# An antibody Fv against an acidic surface of the nucleoid-associated protein H0V95_09690

The starting design was an antibody Fv modelled against the bacterial nucleoid-associated protein H0V95_09690. All structures and binding outcomes described here were computed, not measured.

Target sequence: MPNQKQVNQMMQQVQKMQADMAAAQDALAAETIEASAGGGKVKAVVTGTGELQSISIAADVVDPDDVEMLEDLVVAAVSEGLRMAQAKQQERMGGAVGGLDLGGLGELLG

Starting design: VH: QVQLVQSGAEVKKPGSSVKVSCKASGGTLSDFIAHWVRQAPGQGLEWIGRIYAKIDLTNYNQKFKGRATITADKSTSTAYMELSSLRSEDTAVYYCARQKPTRRYREIYWGQGTLVTVSS VL: QIQLTQSPSSLSASVGDRVTITCSASSSSKRLYWYQQKPGKAPKAWIYYISTLASGVPSRFSGSGSGTDYTLTISSLQPEDFATYYCQQSLNLLVTFGGGTKVEIK

A model of the two together, with the target as the first chain:
């Protein structure tokens, strides 16, 4: 069973983790990520938090007789942007969690 | 009425390459979508990849990335698929399937198939 | 990876039977198609967009589905319907075929 000193040290680590996670969220919200599909014909800009900001479409992929191609390219660009944002989230949140001594927390929780 | 005519059957040795062609007959499809699909004896259909000839964009089944190359010649309305480093398990009928978009859907036309046999 | 699981892999049925073939996808899409293939022949487009019959397909064929589960139904099996049927889905620039269902005469 953890003693009072171990509990206090654990609480300090949890508080630091919370501050680091808040800072990571702010940094992610401020970042933009550009992804593309179709050799750059469709581009999507998302935030590090995964919010879609804009889409850019080259005129030569806009064909009223082939809407499915455009749909596929848009999905591909946006999906890649979201994947990149998730990787950024894991990198920044992994850094925040990585500073926490999970061994001590595991003893407290049990 | 457009028909798709593929190149003839081929017998290949392991380690070699094959290039199969698929030409539109009875019309011209200068801006076309071509898929390559294979079927090993007694097996199901397996998608290899696709080309959007209009924008020279290709997509491949991950299984064939690095071995398959799909190209198109818009002036002759011909699609090609080249498969390298052939193995016996690449023995199959290779089909082209070409799509003609309309305002509502993509009509799909199939070539007659090309048997590629890989044996020592 | 997009996965399509087709069942059954084969079935035996008599002329006049109602036949149902299922296709279960890992992801939902209206871009689900059915093909009929007879031995030694190229596949033929049979059903577009879950339920739209291709030109020349008899009305005894129907397609249905929602979410990730799709069916092809033959209301009264005829001798010319013995073939292998494949489902196919297009999603995220990728194309996946189901394993096929061979319909044989009993």
């Amino acid at each position: 069973m953890p003693n009072q000193k171990q509990v206090n040290q654990m609480m300090q680590q949890v508080q630091k983790m919370q501050a680091d996670m808040a800072a990571a969220q702010d940094a992610l919200a401020a970042e933009t990520i550009e992804a593309s599909a179709g050799g750059g014909k469709v581009k999507a800009v998302v935030t590090g938090t995964g919010e879609l900001q804009s889409i850019s479409i080259a005129a030569d992929v806009v064909d009223p007789d082939d809407v499915e191609m455009l749909e596929d390219l848009v999905v591909a660009a946006v999906s890649e942007g979201l994947r990149m944002a998730q990787a950024k989230q894991q990198e920044r949140m992994g850094g925040a969690v990585g500073g926490l001594d999970l061994g001590g927390l595991g003893e407290l929780l049990g | 009425q457009v028909q798709l005519v593929q190149s003839g059957a081929e017998v290949k040795k392991p380690g070699s390459s094959v290039k199969v062609s698929c030409k539109a007959s009875g019309g011209t499809l200068s801006d076309f979508i071509a898929h390559w699909v294979r079927q090993a004896p007694g097996q199901g259909l397996e998608w290899i990849g696709r080309i959007y000839a209009k924008i020279d964009l290709t997509n491949y089944n991950q299984k064939f990335k690095g071995r398959a190359t799909i190209t198109a010649d818009k002036s002759t309305s011909t699609a090609y698929m080249e498969l390298s480093s052939l193995r016996s398990e690449d023995t199959a009928v290779y089909y082209c399937a070409r799509q003609k978009p309309t305002r509502r859907y993509r009509e799909i036309y199939w070539g007659q198939g090309t048997l590629v046999t890989v044996s020592s | 990876q997009i996965q399509l699981t087709q069942s059954p892999s084969s079935l035996s049925a008599s002329v006049g039977d109602r036949v149902t073939i299922t296709c279960s996808a890992s992801s939902s899409s209206k871009r689900l198609y059915w093909y009929q293939q007879k031995p030694g022949k190229a596949p033929k487009a049979w059903i577009y967009y879950i339920s739209t019959l291709a030109s020349g397909v008899p009305s005894r064929f129907s397609g249905s589905g929602s979410g990730t589960d799709y069916t092809l139904t033959i209301s009264s099996l005829q001798p010319e319907d013995f073939a292998t049927y494949y489902c196919q889905q297009s999603l995220n620039l990728l194309v996946t075929f189901g394993g096929g269902t061979k319909v044989e005469i009993k």

Numbering is sequential along each chain rather than by an antibody scheme. Binder residues are marked VH or VL, and unmarked residues belong to the target.

The Fv sat across an acidic loop and the helix that followed it. In CDR-H3, VH Pro101 rested on Asp66, and VH Arg106 formed salt bridges with Asp66 and Glu68. In CDR-H2, VH Tyr52, VH Ile55 and VH Leu57 lay against Met69, Val61 and Gly38, respectively. VL Arg31 paired with Glu68, Glu71 and Asp72, while VL Leu93 covered Asp72 and Ala76. Each step applied script-chosen swaps to the running best and was compared with it.

## CDR-H3 and the acidic loop

Step 1 changed VH proline 101 to serine and VH threonine 102 to serine. The proline had rested on Asp66, and the threonine had grazed Asp65. The variant ranked better and became the running best. VH Ser101 formed backbone-to-backbone hydrogen bonds with Asp65, Asp66 and Val67, and VH Tyr105 gained a hydrogen bond to Asp65. Main-chain pairing probably helped, although this step did not separate the swaps.

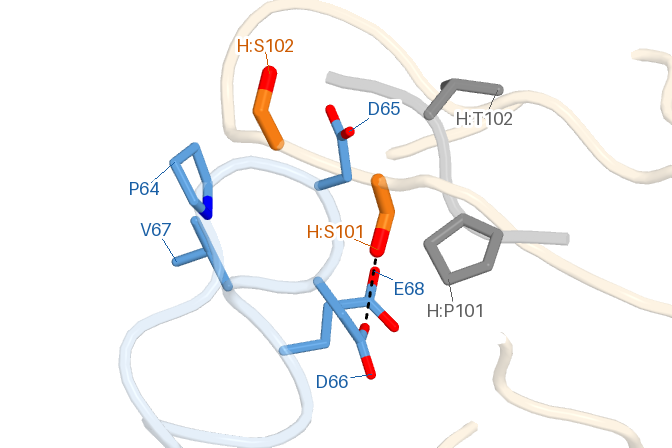
VH proline 101 to serine and VH threonine 102 to serine beside Pro64 through Glu68, with old side chains gray, new ones orange and target residues blue. These views use one predicted model apiece and draw its polar contacts as dashes; the text follows the consensus of the predictions, so the two can differ.

Step 2 changed VH serine 101 to proline, at the position bonded to the target's backbone. The predicted effect was negative, so serine stayed. The pose shifted, and the proline met only Asp66. Proline lacks an amide hydrogen and restricts the backbone, which likely prevented the pairing.

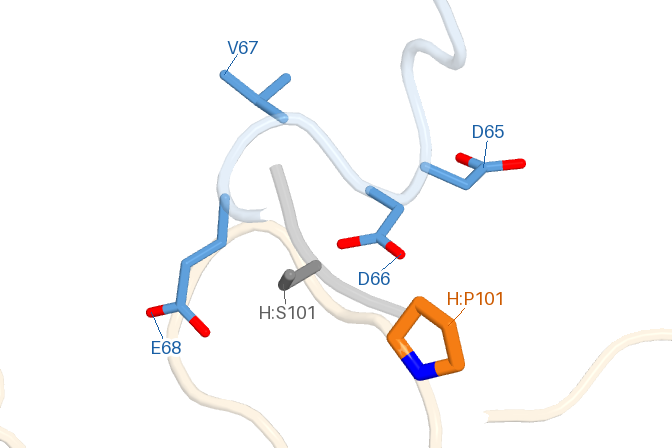
VH serine 101 to proline, with Asp65 through Glu68.

Step 3 swapped the same backbone-bonded VH serine 101 to glycine, and VL leucine 91, which had no stable contact, to valine. This design was inferior by the score. Neither new residue held the target. Glycine has an amide hydrogen but may have left the loop too flexible to pair, though the VL swap could also have contributed.

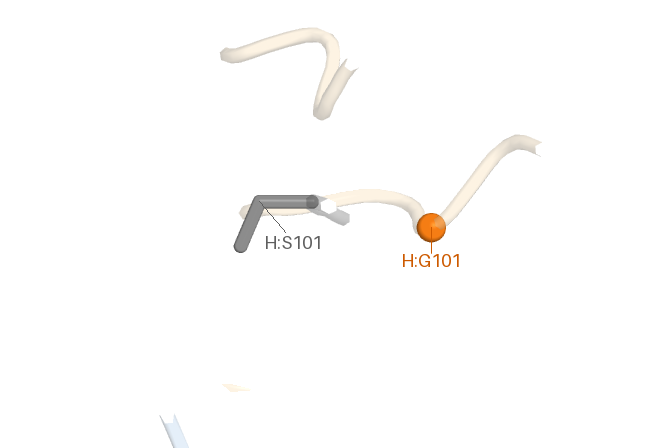
VH serine 101 to glycine, with the old binder laid onto the new pose and no target residue near enough to draw.

## CDR-H2, neighbouring loops and the helix

In step 4, VH isoleucine 55, which lay against Val61, was changed to valine. The result was expected to be a stronger binder, and the swap was carried forward. In a shifted pose, the valine met Met69 and Leu73, although VH Ser101 lost part of its backbone pairing. A shorter hydrophobic side chain apparently suited this nonpolar patch of the helix.

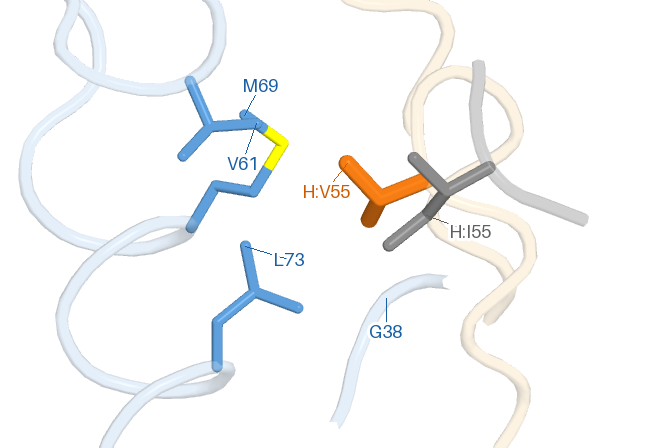
VH isoleucine 55 to valine near Val61, Met69 and Leu73, with the old binder laid onto the new pose.

Step 5 combined VH lysine 100 to tyrosine with VL asparagine 92 to alanine. The lysine had no lasting contact, and the asparagine had brushed Val75 and Ser79. The pair ranked worse. The tyrosine found no partner, and the alanine only skimmed Val75. Losses elsewhere, including a salt bridge from VH Arg50 to Asp72, may explain the decline.

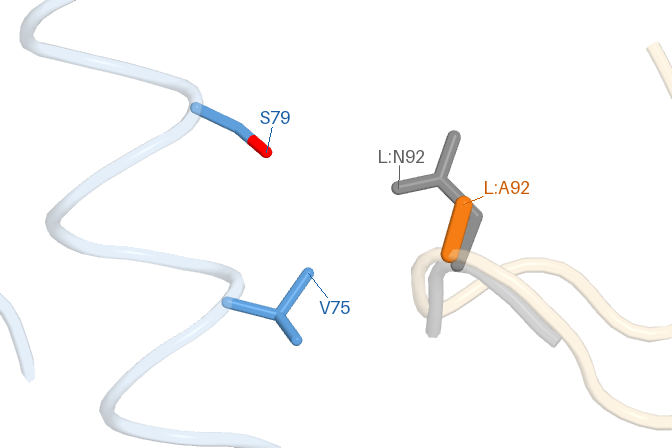
VL asparagine 92 to alanine, with Val75 and Ser79.

Step 6 changed VH glutamine 99 to histidine and VL asparagine 92 to isoleucine. The former had lightly touched Glu68, the latter Val75 and Ser79. The predicted effect was strongly negative. The histidine made no stable contact and the isoleucine grazed Val75, differences too small to explain the drop.

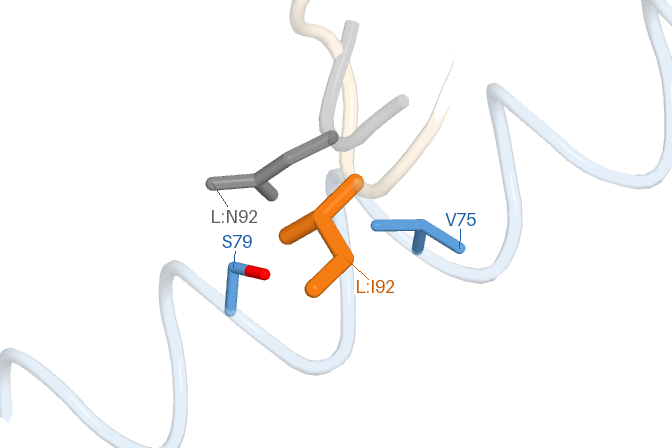
VL asparagine 92 to isoleucine, with Val75 and Ser79.

Step 7 swapped VL arginine 31 to tyrosine and VL leucine 93 to valine. The arginine had bridged Glu68, Glu71 and Asp72, while the leucine had covered Asp72, Val75 and Ala76. This variant was expected to be a far weaker binder. It could not be placed reliably on the target. Losing a positive charge amid those carboxylates was a plausible cause, but shortening the leucine may also have mattered.

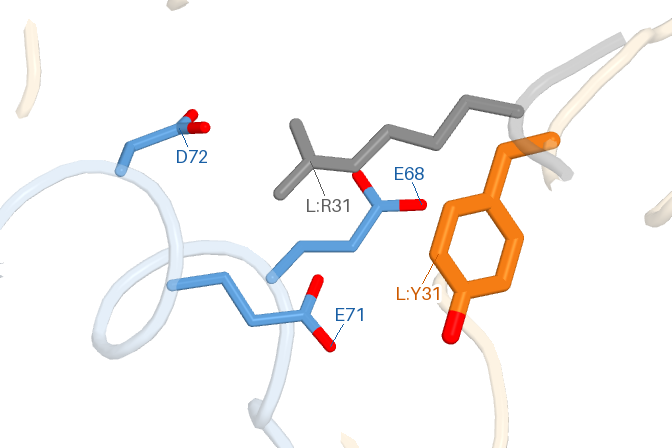
VL arginine 31 to tyrosine, laid onto the earlier pose beside Glu68, Glu71 and Asp72.

Step 8 changed VH aspartate 31, close to the like-charged Asp63 and Asp66, to glutamine, and VH valine 55, on Met69 and Leu73, to threonine. It ranked worse. The glutamine brushed Asp66 and Met69, and the threonine lay against Gly38. Any relief of charge repulsion was perhaps outweighed by the lost hydrophobic contact.

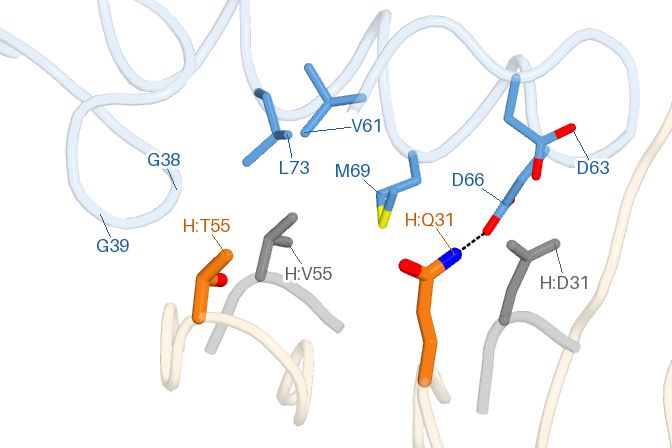
VH valine 55 to threonine and VH aspartate 31 to glutamine, with Gly38, Asp63, Asp66, Met69 and Leu73.

Step 9 paired VH arginine 106 to tyrosine with VL asparagine 92 to proline. The arginine had formed salt bridges with Asp66 and Glu68, and the asparagine had skimmed Val75 and Ser79. By the score, the variant was inferior. The proline settled against Asp72 and Val75, but the tyrosine held nothing, suggesting that the new contacts did not repay the lost charge pairing.

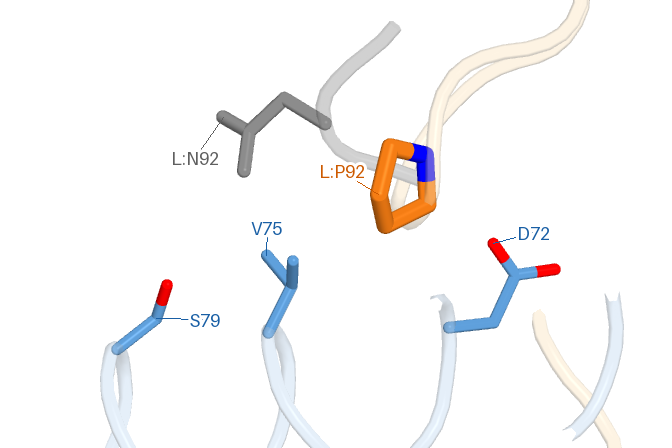
VL asparagine 92 to proline, with Asp72, Val75 and Ser79.

Step 10 changed only VH glutamine 99, in light contact with Glu68, to tyrosine. The predicted effect was negative. Like histidine earlier, tyrosine did not engage the target, and here the salt bridge from VH Arg50 to Asp72 disappeared. A ring may have fitted poorly at the base of CDR-H3.

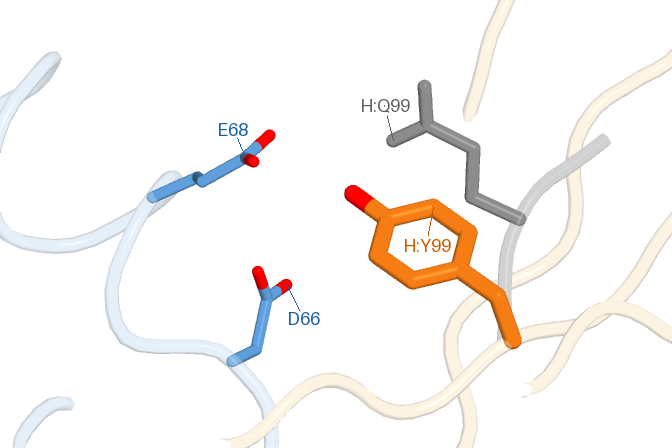
VH glutamine 99 to tyrosine, with Asp66 and Glu68.

Step 11 swapped VH leucine 57 to isoleucine and VH arginine 103 to tyrosine. The leucine had rested on Asp72, while the arginine had touched Pro64 and paired with Asp65. The design ranked worse. The pose moved, leaving the isoleucine on Gly38 and the tyrosine just reaching Val67. Lost salt bridges to Asp65 and, through VH Arg50, to Asp72 were a possible cause.

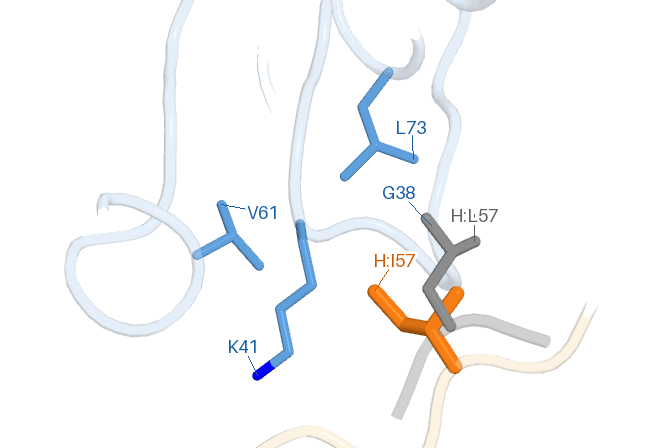
VH leucine 57 to isoleucine near Gly38, Lys41, Val61 and Leu73, with the old binder laid onto the new pose.

## CDR-H1 and CDR-L2

Step 12 changed VH isoleucine 33 to alanine and VL isoleucine 50 to alanine. The first had grazed Asp66, and the second had no persistent contact. Superior by the score, this variant became the running best. Neither alanine held the target, but VH Lys100 gained a salt bridge with Asp63 and VH Leu57 reached Ala76, while VH Arg106 lost its bridge to Glu68. Removing bulk may have let neighbouring loops settle, although neither swap was tested alone.

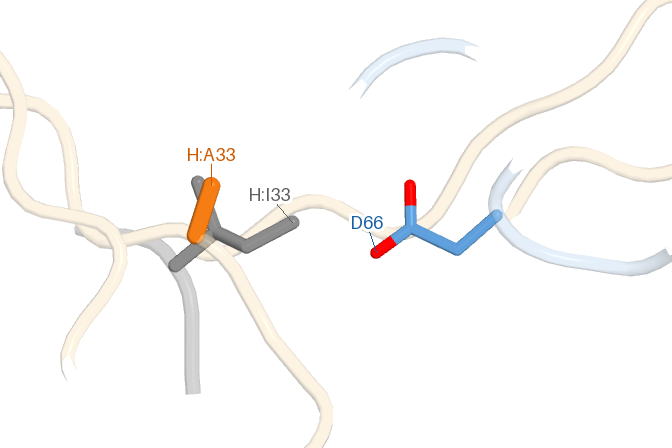
VH isoleucine 33 to alanine, with Asp66.

## Contacts around Glu68, Met69 and Asp72

Step 13 combined VH tyrosine 52 to lysine with VH serine 101 to proline. The tyrosine had lain against Met69 and hydrogen-bonded to Asp72, and the serine had paired with the backbone of Asp65, Val67 and Glu68. The combination ranked far worse. In an altered pose, the lysine kept Met69 but bridged to Asp63 and Asp66, and the proline merely rested on Asp65. New salt bridges apparently could not replace the lost hydrogen bonds.

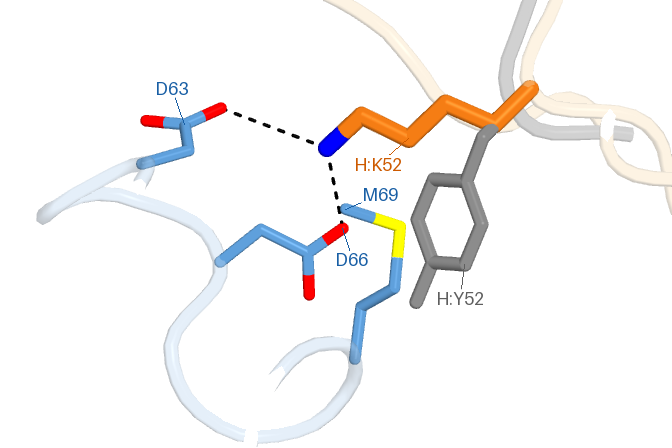
VH tyrosine 52 to lysine near Asp63, Asp66 and Met69, with the old binder laid onto the new pose.

Step 14 changed VH tyrosine 52, on Met69 and Asp72, to aspartate, and VH glutamine 99, by then hydrogen-bonded to Glu68, to glutamate. A much weaker binder was expected. No dependable pose emerged, so repulsion between the added carboxylates and the acidic surface remained an inference.

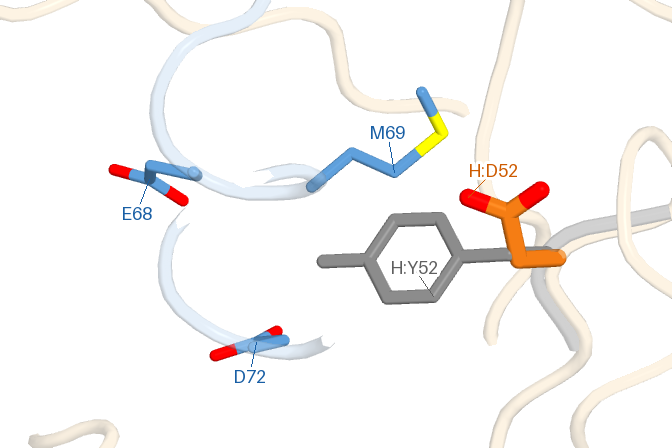
VH tyrosine 52 to aspartate, laid onto the earlier pose beside Glu68, Met69 and Asp72.

Step 15 swapped VH tyrosine 52 to asparagine and VL tyrosine 49 to phenylalanine. These had hydrogen-bonded to Asp72 and Glu68, respectively. The predicted effect was large and negative. The pose changed, the asparagine bonded to Asp63 and Asp66 instead, and the phenylalanine, lacking a hydroxyl, only brushed Glu68. Either lost bond to the helix could have contributed.

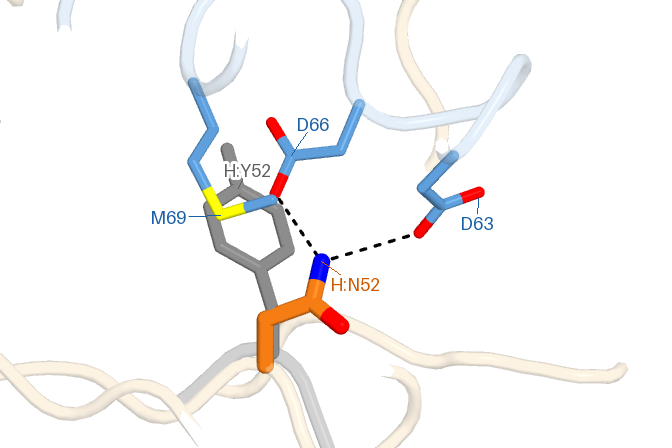
VH tyrosine 52 to asparagine near Asp63, Asp66 and Met69, with the old binder laid onto the new pose.

Step 16 changed VH serine 102 to valine and VL leucine 93 to serine. The old serine had bonded to the Pro64 backbone, and the leucine had covered Asp72, Val75 and Ala76. The variant was far inferior by the score. The valine lost hold of the target, while VL Ser93 hydrogen-bonded to Asp72 but left Val75 and Ala76. Each site probably favored its previous polarity, though the effects were not separated.

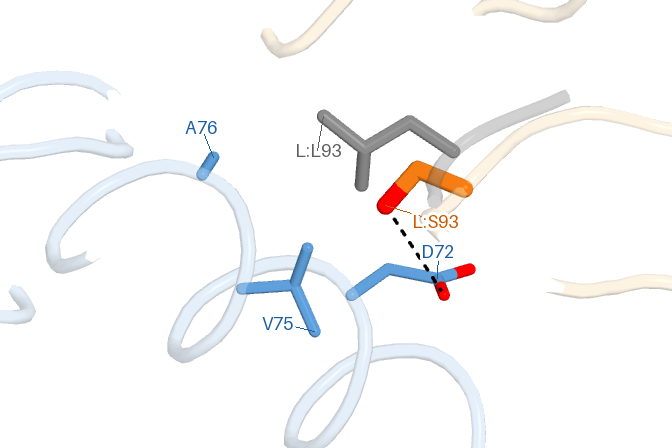
VL leucine 93 to serine, with Asp72, Val75 and Ala76.

Step 17 changed VH tyrosine 52, the partner of Met69 and Asp72, to tryptophan. It ranked far worse. The larger ring lay on Val61 and Met69 in a shifted pose, without the bond to Asp72, and VH Arg50 lost its salt bridge there too. This single swap suggested that tyrosine's size and hydroxyl mattered beyond aromatic character alone.

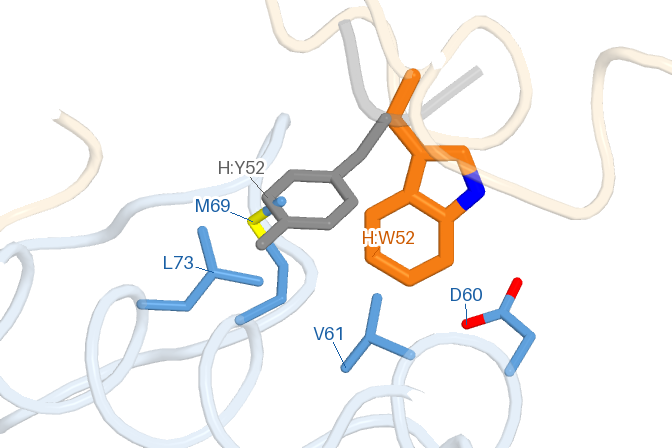
VH tyrosine 52 to tryptophan near Val61, Met69 and Leu73, with the old binder laid onto the new pose.

## The whole interface

The overall best design came from step 12 and carried VH Ala33, VH Val55, VH Ser101, VH Ser102 and VL Ala50. It ranked far better than the start, and its interface was predicted with moderate confidence.

Final design: VH: QVQLVQSGAEVKKPGSSVKVSCKASGGTLSDFAAHWVRQAPGQGLEWIGRIYAKVDLTNYNQKFKGRATITADKSTSTAYMELSSLRSEDTAVYYCARQKSSRRYREIYWGQGTLVTVSS VL: QIQLTQSPSSLSASVGDRVTITCSASSSSKRLYWYQQKPGKAPKAWIYYASTLASGVPSRFSGSGSGTDYTLTISSLQPEDFATYYCQQSLNLLVTFGGGTKVEIK

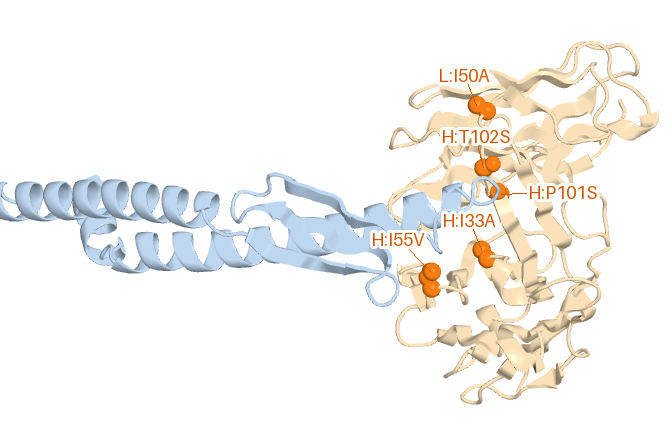
The final complex, with the target pale blue, the binder pale orange and side chains that differ from the start as orange spheres.

The predictions favored a binder that met the target's acids with well-placed positive charges and hydrogen-bond donors. VL Arg31 faced Glu68, Glu71 and Asp72, while VH Arg50, VH Lys100 and VH Arg104 paired with Asp72, Asp63 and Asp65, respectively. VH Tyr52 spanned Met69 and Asp72, and VH Gln99, VL Tyr33 and VL Tyr49 bonded to Glu68. Serines at VH 101 and 102 suited the target's exposed backbone, and aliphatic side chains at VH 55, VH 57 and VL 93 covered the nonpolar parts of the helix. Alanines at VH 33 and VL 50 were favored as a pair.

Single swaps argued against proline at VH 101, tyrosine at VH 99 and tryptophan at VH 52. With less certainty about individual causes, the predictions also disfavored the other replacements of VH Tyr52, added acids, removal of salt-bridging arginines, and polar side chains at VH 55 or VL 93.